# Sequence changes in a nanobody against a DUF3630 family protein

Target, a DUF3630 family protein: MSAEFRLVFINHTWYQQNAYDIANKILSLPTYIAKNNAYCLSGSPYWDNGKSRLFDVRLFLEDTQIFIEISAHPPRIEKDLAQLFTWIRSQTEIKILDDDGQISGW

Starting nanobody, numbered sequentially rather than by an antibody scheme: QLQLVESGGGLVQAGGSLRLSCTASGSAARIGWFRQGPGKEREFVAYINVGDGETYYADSVKGRFTISRDNAKNTLYLQMNSLKSEDTAVYYCAAIDKYNDNFEDVWGKGTRVTVSS

Backbone model:
Amino acid sequence: MSAEFRLVFINHTWYQQNAYDIANKILSLPTYIAKNNAYCLSGSPYWDNGKSRLFDVRLFLEDTQIFIEISAHPPRIEKDLAQLFTWIRSQTEIKILDDDGQISGW
Amino acid sequence: QLQLVESGGGLVQAGGSLRLSCTASGSAARIGWFRQGPGKEREFVAYINVGDGETYYADSVKGRFTISRDNAKNTLYLQMNSLKSEDTAVYYCAAIDKYNDNFEDVWGKGTRVTVSS
């Protein structure tokens, strides 16, 4: 089971112009491990040669928002998400909403 | 797809040193070394997390092996000191491709290290 969040931008134009910078920031996170249709983060420092790869977070950069699935948030994940969200908030105003549309604690 | 080419393997006496190299043709999120000794399963040796530069080592090699990376050459190194007979193995460079869309690690062909007593 995962928790789902939407990071929404008050300034849609800023997001449209800066999505590539957000992607590069995600790629720089220590927990980043894969990209397919989503950017995937894992809080485990262990590398077991790919036999069992579990993602703790998936980030989907959509046209107008970032959709976020969080299956677990160990300390390394919490640190990286806080770093990402703090960096975005330093650039533009956002809200991070839970699946009920209410302001989350992120 | 990211490709990895190892070099530097050879025959060395116990207590000696050897440096392995791995040249990458692309970008990785993690890059490191695994090894497989005779009759054993492949085991983790060391890796660098490219995102923060942090290094991780198996307990069996801590203090003897040093992993490093030359970003300009896109080359990973493993400096192996104080080699023991149990370090005899085929050493594989391995990576998690930064843009991986198939969830499989990338592997080199391996380079053989033999430590003689």

All structures and binding outcomes were predicted, not measured.

## Step 1: R30K, F103Q, D105N

Predicted affinity after R30K, F103Q and D105N stood far below that of the parent sequence, the best design so far. Binder Arg30 had hydrogen-bonded to the target backbone at Ser44 and Tyr46, and binder Phe103 had rested against target Asn36 and Phe55. Binder Asp105 had formed a salt bridge with target Arg53, which neutral asparagine cannot do. No reliable complex emerged to separate these effects, and the changes were dropped.

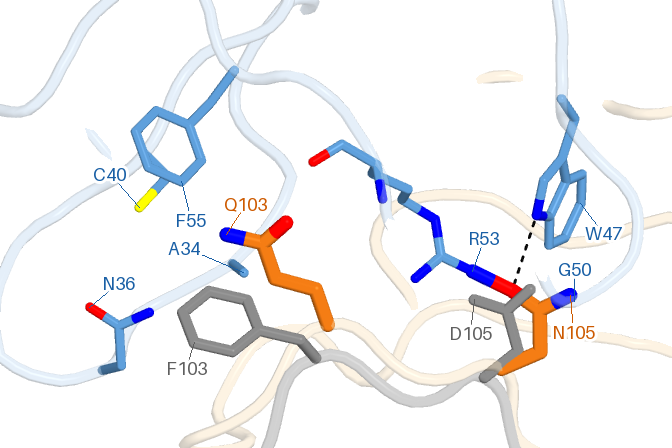
D105N and F103Q near target Trp47, Arg53 and Phe55, with old side chains gray, new ones orange and target residues blue. In every panel, a dashed line is a polar contact in that particular model; some don't hold up in repeat predictions, and the text doesn't count them.

## Step 2: A29V

With A29V, predicted affinity for the target improved. Binder Ala29 had packed against target Tyr32; valine kept that contact and also reached target Ile33. Its branched side chain probably covered this hydrophobic patch more fully. The change entered the parent sequence.

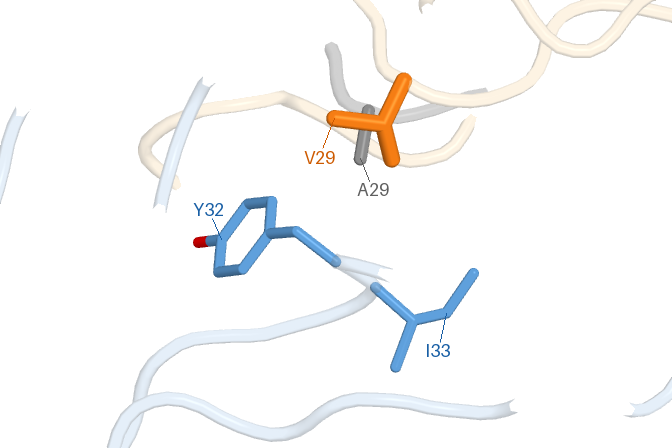
A29V beside target Tyr32 and Ile33.

## Step 3: Y47F, A95F, D101H

Together, Y47F, A95F and D101H greatly weakened the predicted interaction and were discarded. Binder Tyr47 had hydrogen-bonded to the backbone of target Pro45, whereas binder Ala95 and Asp101 had only grazed the target. Losing the tyrosine hydroxyl or adding bulk near target Trp47 may have hurt, but the variant could not be placed with confidence.

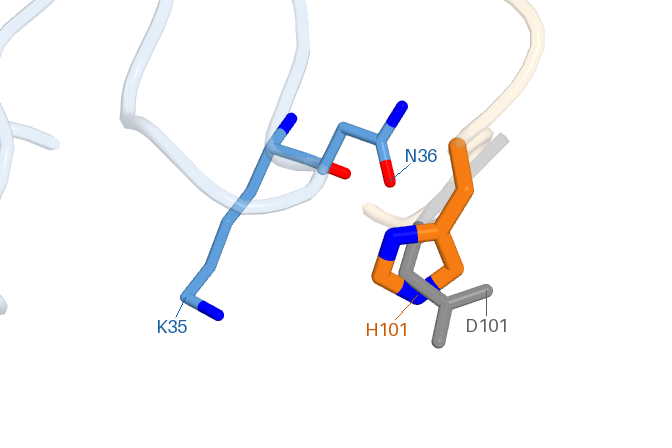
D101H beside target Lys35 and Asn36.

## Step 4: I31M

Modelled affinity after I31M fell below that of the parent sequence, which was retained. Both side chains only brushed target Trp47. Elsewhere, binder Tyr56 gained a hydrogen bond to target Arg76, but binder Arg30 and Asn49 lost theirs to the target backbone, suggesting an indirect effect on loop position.

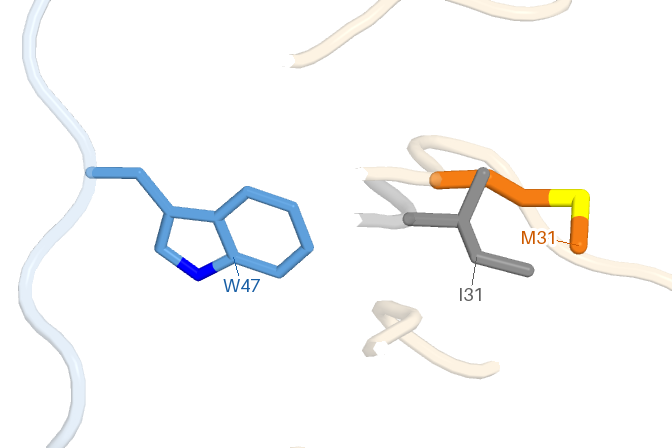
I31M near target Trp47.

## Step 5: K98S

With K98S, predicted affinity worsened sharply, and the change was rejected. Binder Lys98 had lain against target Leu27 and made a backbone hydrogen bond to target Tyr32; serine scarcely reached either. Binder Arg30 also lost its bond to target Ser44, and binder Asp52 its salt bridge with target Arg76. A larger side chain may have helped seat the loop.

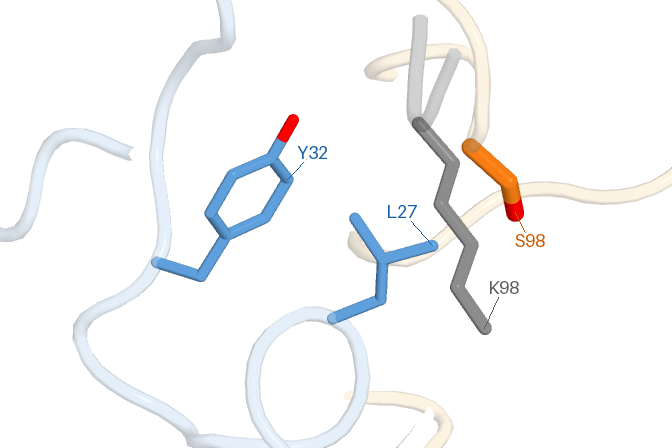
K98S beside target Leu27 and Tyr32.

## Step 6: I96G, N102D, F103D

The combination of I96G, N102D and F103D severely weakened the modelled interaction and was not kept. Binder Ile96 had contacted target Trp47 and Arg53, and binder Phe103 had covered target Ala34, Asn36 and Phe55; binder Asn102 had been peripheral. Removing so much nonpolar surface was a plausible cause, though no dependable structure confirmed it.

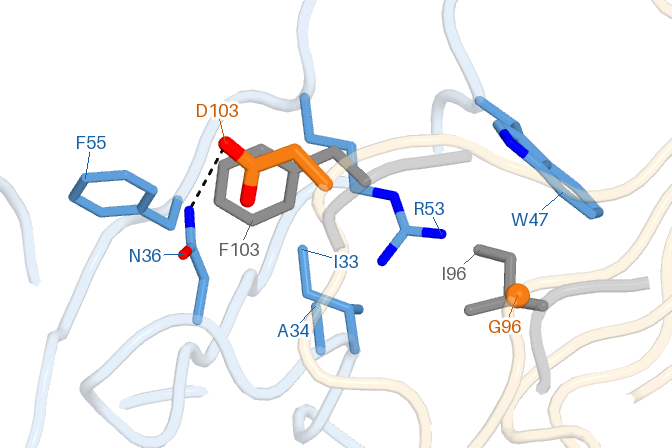
F103D and I96G near target Trp47, Arg53 and Phe55.

## Step 7: G32I, N100T, F103R

Computed affinity after G32I, N100T and F103R lay far below that of the parent sequence, which stayed unchanged. Binder Gly32 had lightly touched target Trp47, and binder Asn100 target Lys35. Isoleucine might have crowded the tryptophan, and arginine put positive charge near target Arg53, but the binding geometry was unresolved.

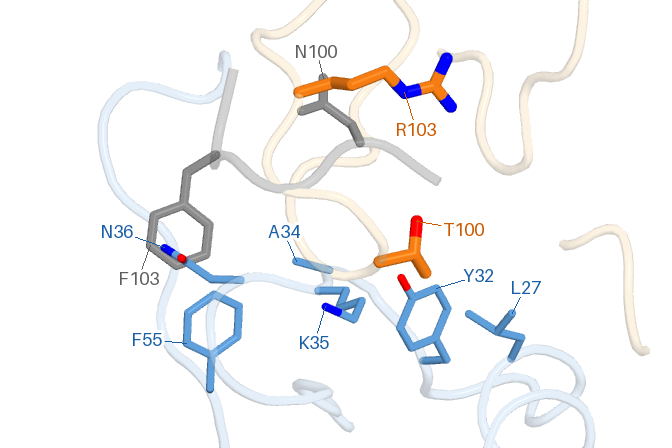
F103R and N100T overlaid on the parent pose, near target Lys35, Asn36 and Phe55.

## Step 8: I31M, G51A, N102D

With I31M, G51A and N102D, predicted affinity improved, and all three were carried forward. Binder Ala51 packed against target Pro30, which glycine had hardly reached. Binder Met31 still only skimmed target Trp47, and binder Asp102 had no stable contact. A methyl group against the proline ring was a plausible source of the gain, but was not tested alone. I31M, unfavorable by itself, was accommodated in this combination.

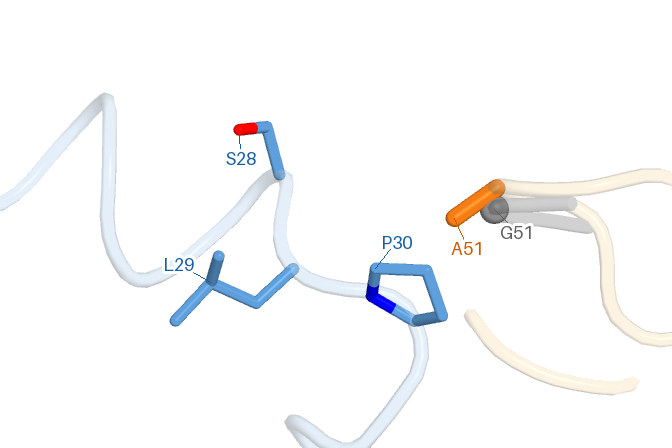
G51A beside target Ser28, Leu29 and Pro30.

## Step 9: A28S, K98L, F103N

Jointly, A28S, K98L and F103N strengthened the predicted interaction and joined the parent sequence. Binder Leu98 kept the backbone hydrogen bond to target Tyr32 and packed against that residue instead of target Leu27. Binder Asn103 gave up the phenylalanine's packing, and binder position 28 still made no lasting contact.

Meanwhile, binder Arg30 and Ile96 gained contact with target Ile33, and binder Asp101 with target Asn36. The loops may have settled into a closer fit, though no single change could be credited.

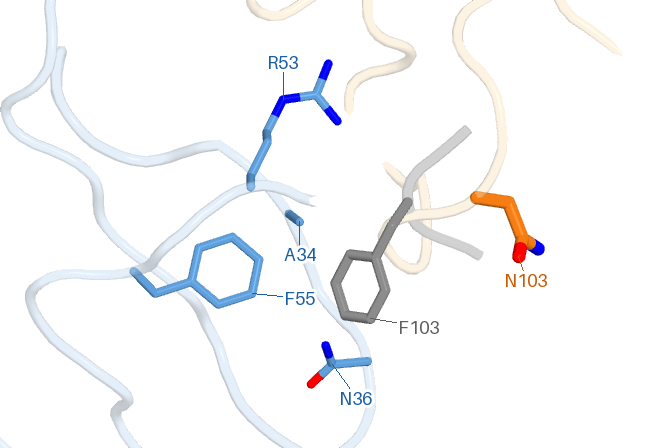
F103N near target Ala34, Asn36, Arg53 and Phe55.

## Step 10: V29L, A51W, D101H

Expected affinity after V29L, A51W and D101H stood far below that of the parent sequence, so none was kept. Binder Val29, Ala51 and Asp101 had fitted against target Tyr32, Pro30 and Asn36, respectively. Every replacement was larger, suggesting crowding, although no trustworthy pose was obtained.

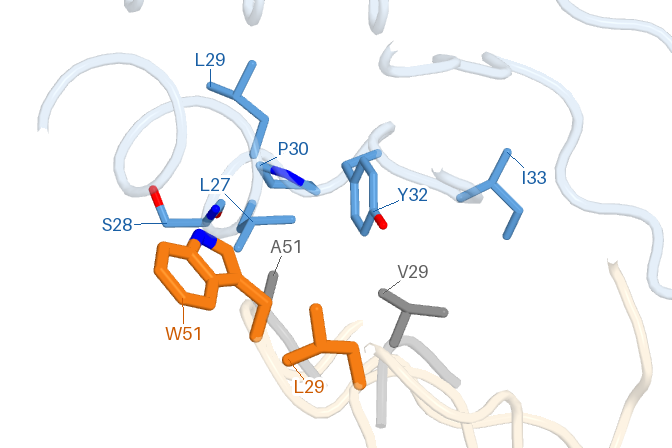
A51W and V29L overlaid on the parent pose, near target Pro30 and Tyr32.

## Step 11: R30Q, N49Y, N103T

With R30Q, N49Y and N103T, computed affinity worsened greatly, and the set was dropped. Binder Arg30 had bonded to the target backbone at Ser44 and Tyr46, and binder Asn49 at target Pro30; binder Asn103 had made little contact. Shorter glutamine and bulkier tyrosine may have failed to reproduce those bonds, but the model was too uncertain to tell.

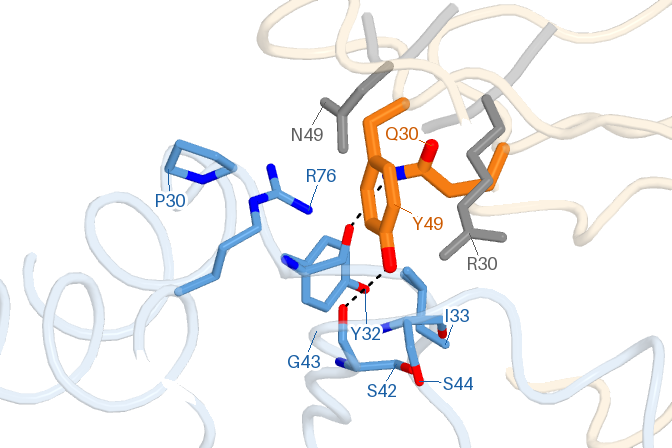
N49Y and R30Q near target Pro30, Ile33 and Ser44.

## Step 12: G32V, Y47F, L98F

Introducing G32V, Y47F and L98F greatly weakened the predicted interaction, and the parent sequence stood. The changes added bulk near target Trp47, removed the hydroxyl suited to bonding with target Pro45, and enlarged the side chain against target Tyr32. Without a credible bound arrangement, any of them could have been responsible.

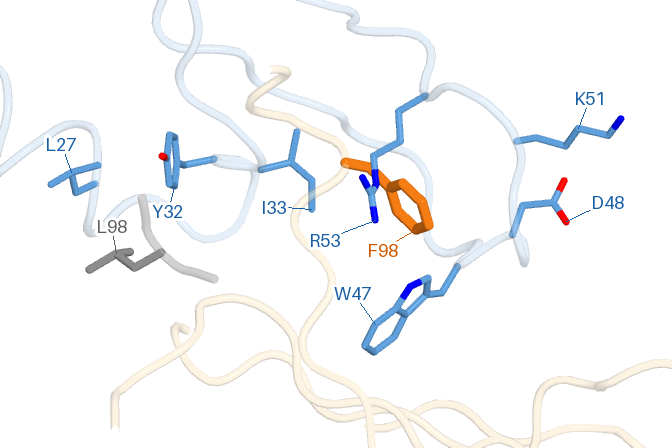
L98F overlaid on the parent pose, near target Leu27 and Tyr32.

## Step 13: M31L, A94Y, A95F

Modelled affinity after M31L, A94Y and A95F fell far below that of the parent sequence, and the changes were discarded. Binder Ala94 had sat directly against target Trp47, with binder Met31 and Ala95 at its margins. Two new aromatic rings probably left too little room for the tryptophan, though the complex could not be modelled reliably.

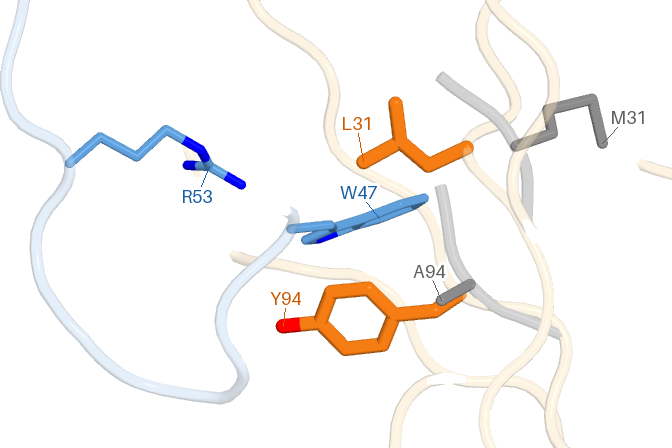
A94Y and M31L overlaid on the parent pose, near target Trp47 and Arg53.

## Step 14: Y47I

With Y47I, predicted affinity worsened sharply, so tyrosine stayed. Binder Ile47 contacted target Tyr46 and Trp47 but lost both the packing and the hydrogen bond with target Pro45. Binder Ala51, Leu98 and Asp101 also lost packing, and binder Arg30 came near the like charge of target Arg76. This isolated change suggested that the tyrosine's ring and hydroxyl helped orient the whole interface.

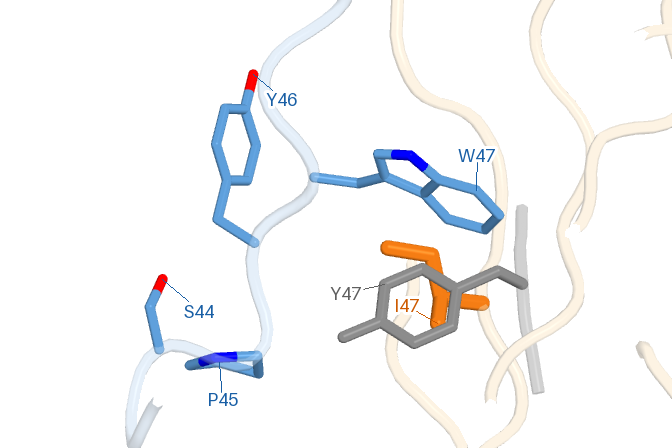
Y47I beside target Pro45, Tyr46 and Trp47.

## Step 15: D52P, Y99N, D105S

Together, D52P, Y99N and D105S severely weakened the computed interaction and were rejected. Binder Asp105 had hydrogen-bonded to target Trp47 and paired with target Arg53, binder Asp52 had contacted target Pro30, and binder Tyr99 had been marginal. No convincing pose resulted; the lost charge or a loop constrained by proline could have explained the decline.

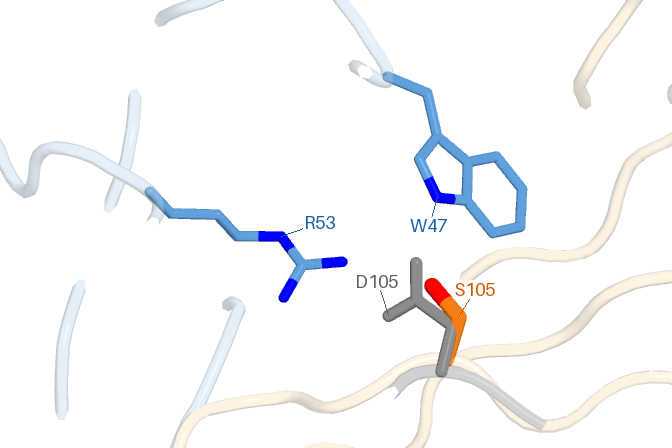
D105S overlaid on the parent pose, beside target Trp47 and Arg53.

## Step 16: G32W, N100W, D102V

Predicted affinity after G32W, N100W and D102V lay far below that of the parent sequence, which was retained. Binder Asn100 had hydrogen-bonded to the target backbone at Ile33 and Lys35. Binder Asp102, initially without a steady partner, had by then formed a salt bridge with target Arg53 and contacted target Phe55. Valine removed that charge, and the tryptophans may not have fitted, but their placement remained uncertain.

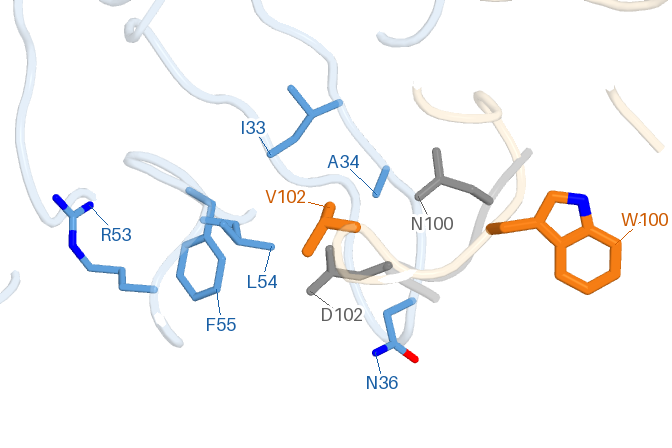
D102V and N100W near target Ile33, Arg53 and Phe55.

## Step 17: G32I, N49M, Y56E

With G32I, N49M and Y56E, expected affinity worsened greatly, and none was adopted. Methionine could not replace the hydrogen bond from binder Asn49 to target Pro30, and glutamate lacked the ring that binder Tyr56 had offered target Pro45. As with every replacement of binder Gly32, no clear binding mode emerged, although that position was never changed alone.

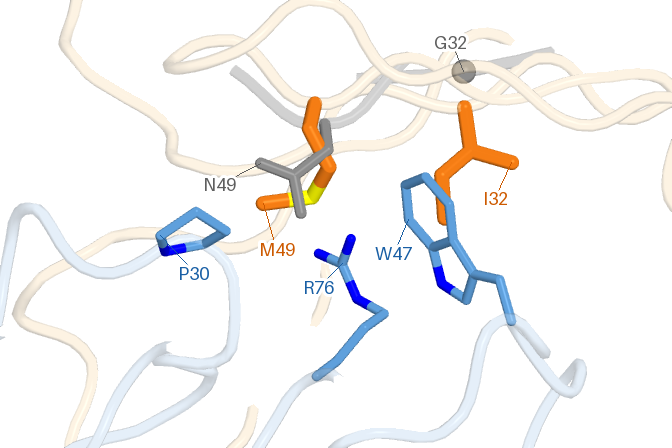
N49M and G32I overlaid on the parent pose, near target Pro30 and Trp47.

## Step 18: V29A, D102N, N103F

The reversions V29A, D102N and N103F weakened the predicted interaction and were not kept. Binder Phe103 regained its packing against target Ala34, Asn36 and Phe55, but binder Asn102 lost the salt bridge and binder Ala29 scarcely met target Tyr32. Binder Arg30, Ile96 and Asn100 also lost contacts with target Ile33. The restored ring, and new contacts from binder Tyr99 and Asp105, apparently did not offset these losses.

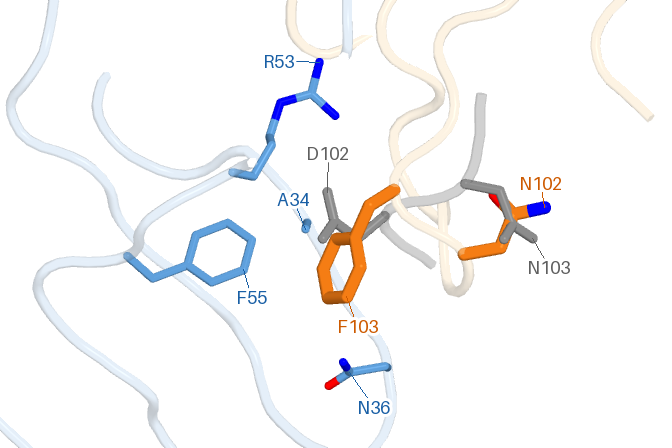
N103F and D102N near target Ala34, Asn36, Arg53 and Phe55.

## Final design and target preferences

The best design came from step 9: QLQLVESGGGLVQAGGSLRLSCTASGSSVRMGWFRQGPGKEREFVAYINVADGETYYADSVKGRFTISRDNAKNTLYLQMNSLKSEDTAVYYCAAIDLYNDDNEDVWGKGTRVTVSS

It carried A28S, A29V, I31M, G51A, K98L, N102D and F103N. Its interface was modelled with confidence, and its predicted binding was far better than that of the starting nanobody.

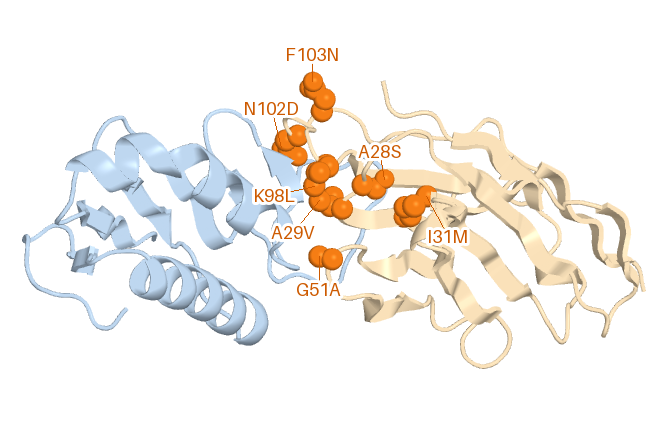
The final complex, with the target pale blue, the binder pale orange and side chains that differ from the start as orange spheres.

The predictions favored a binder that surrounded target Trp47 with its own Arg30, Phe34, Tyr47, Ala94, Ile96 and Asp105. Hydrogen-bonding side chains at binder positions 30, 47, 49 and 100 engaged the target backbone, while aspartates at binder positions 102 and 105 complemented target Arg53. Modest nonpolar groups suited the remaining surface: binder Val29 and Leu98 against target Tyr32, and binder Ala51 against target Pro30.

Single changes gave the firmest evidence, favoring valine over alanine at binder position 29, tyrosine over isoleucine at 47, and a side chain larger than serine at 98. Less directly, the combined changes argued against bulk at binder positions 32, 51, 94 and 95, and against removing the backbone hydrogen bonds or the negative charges facing target Arg53.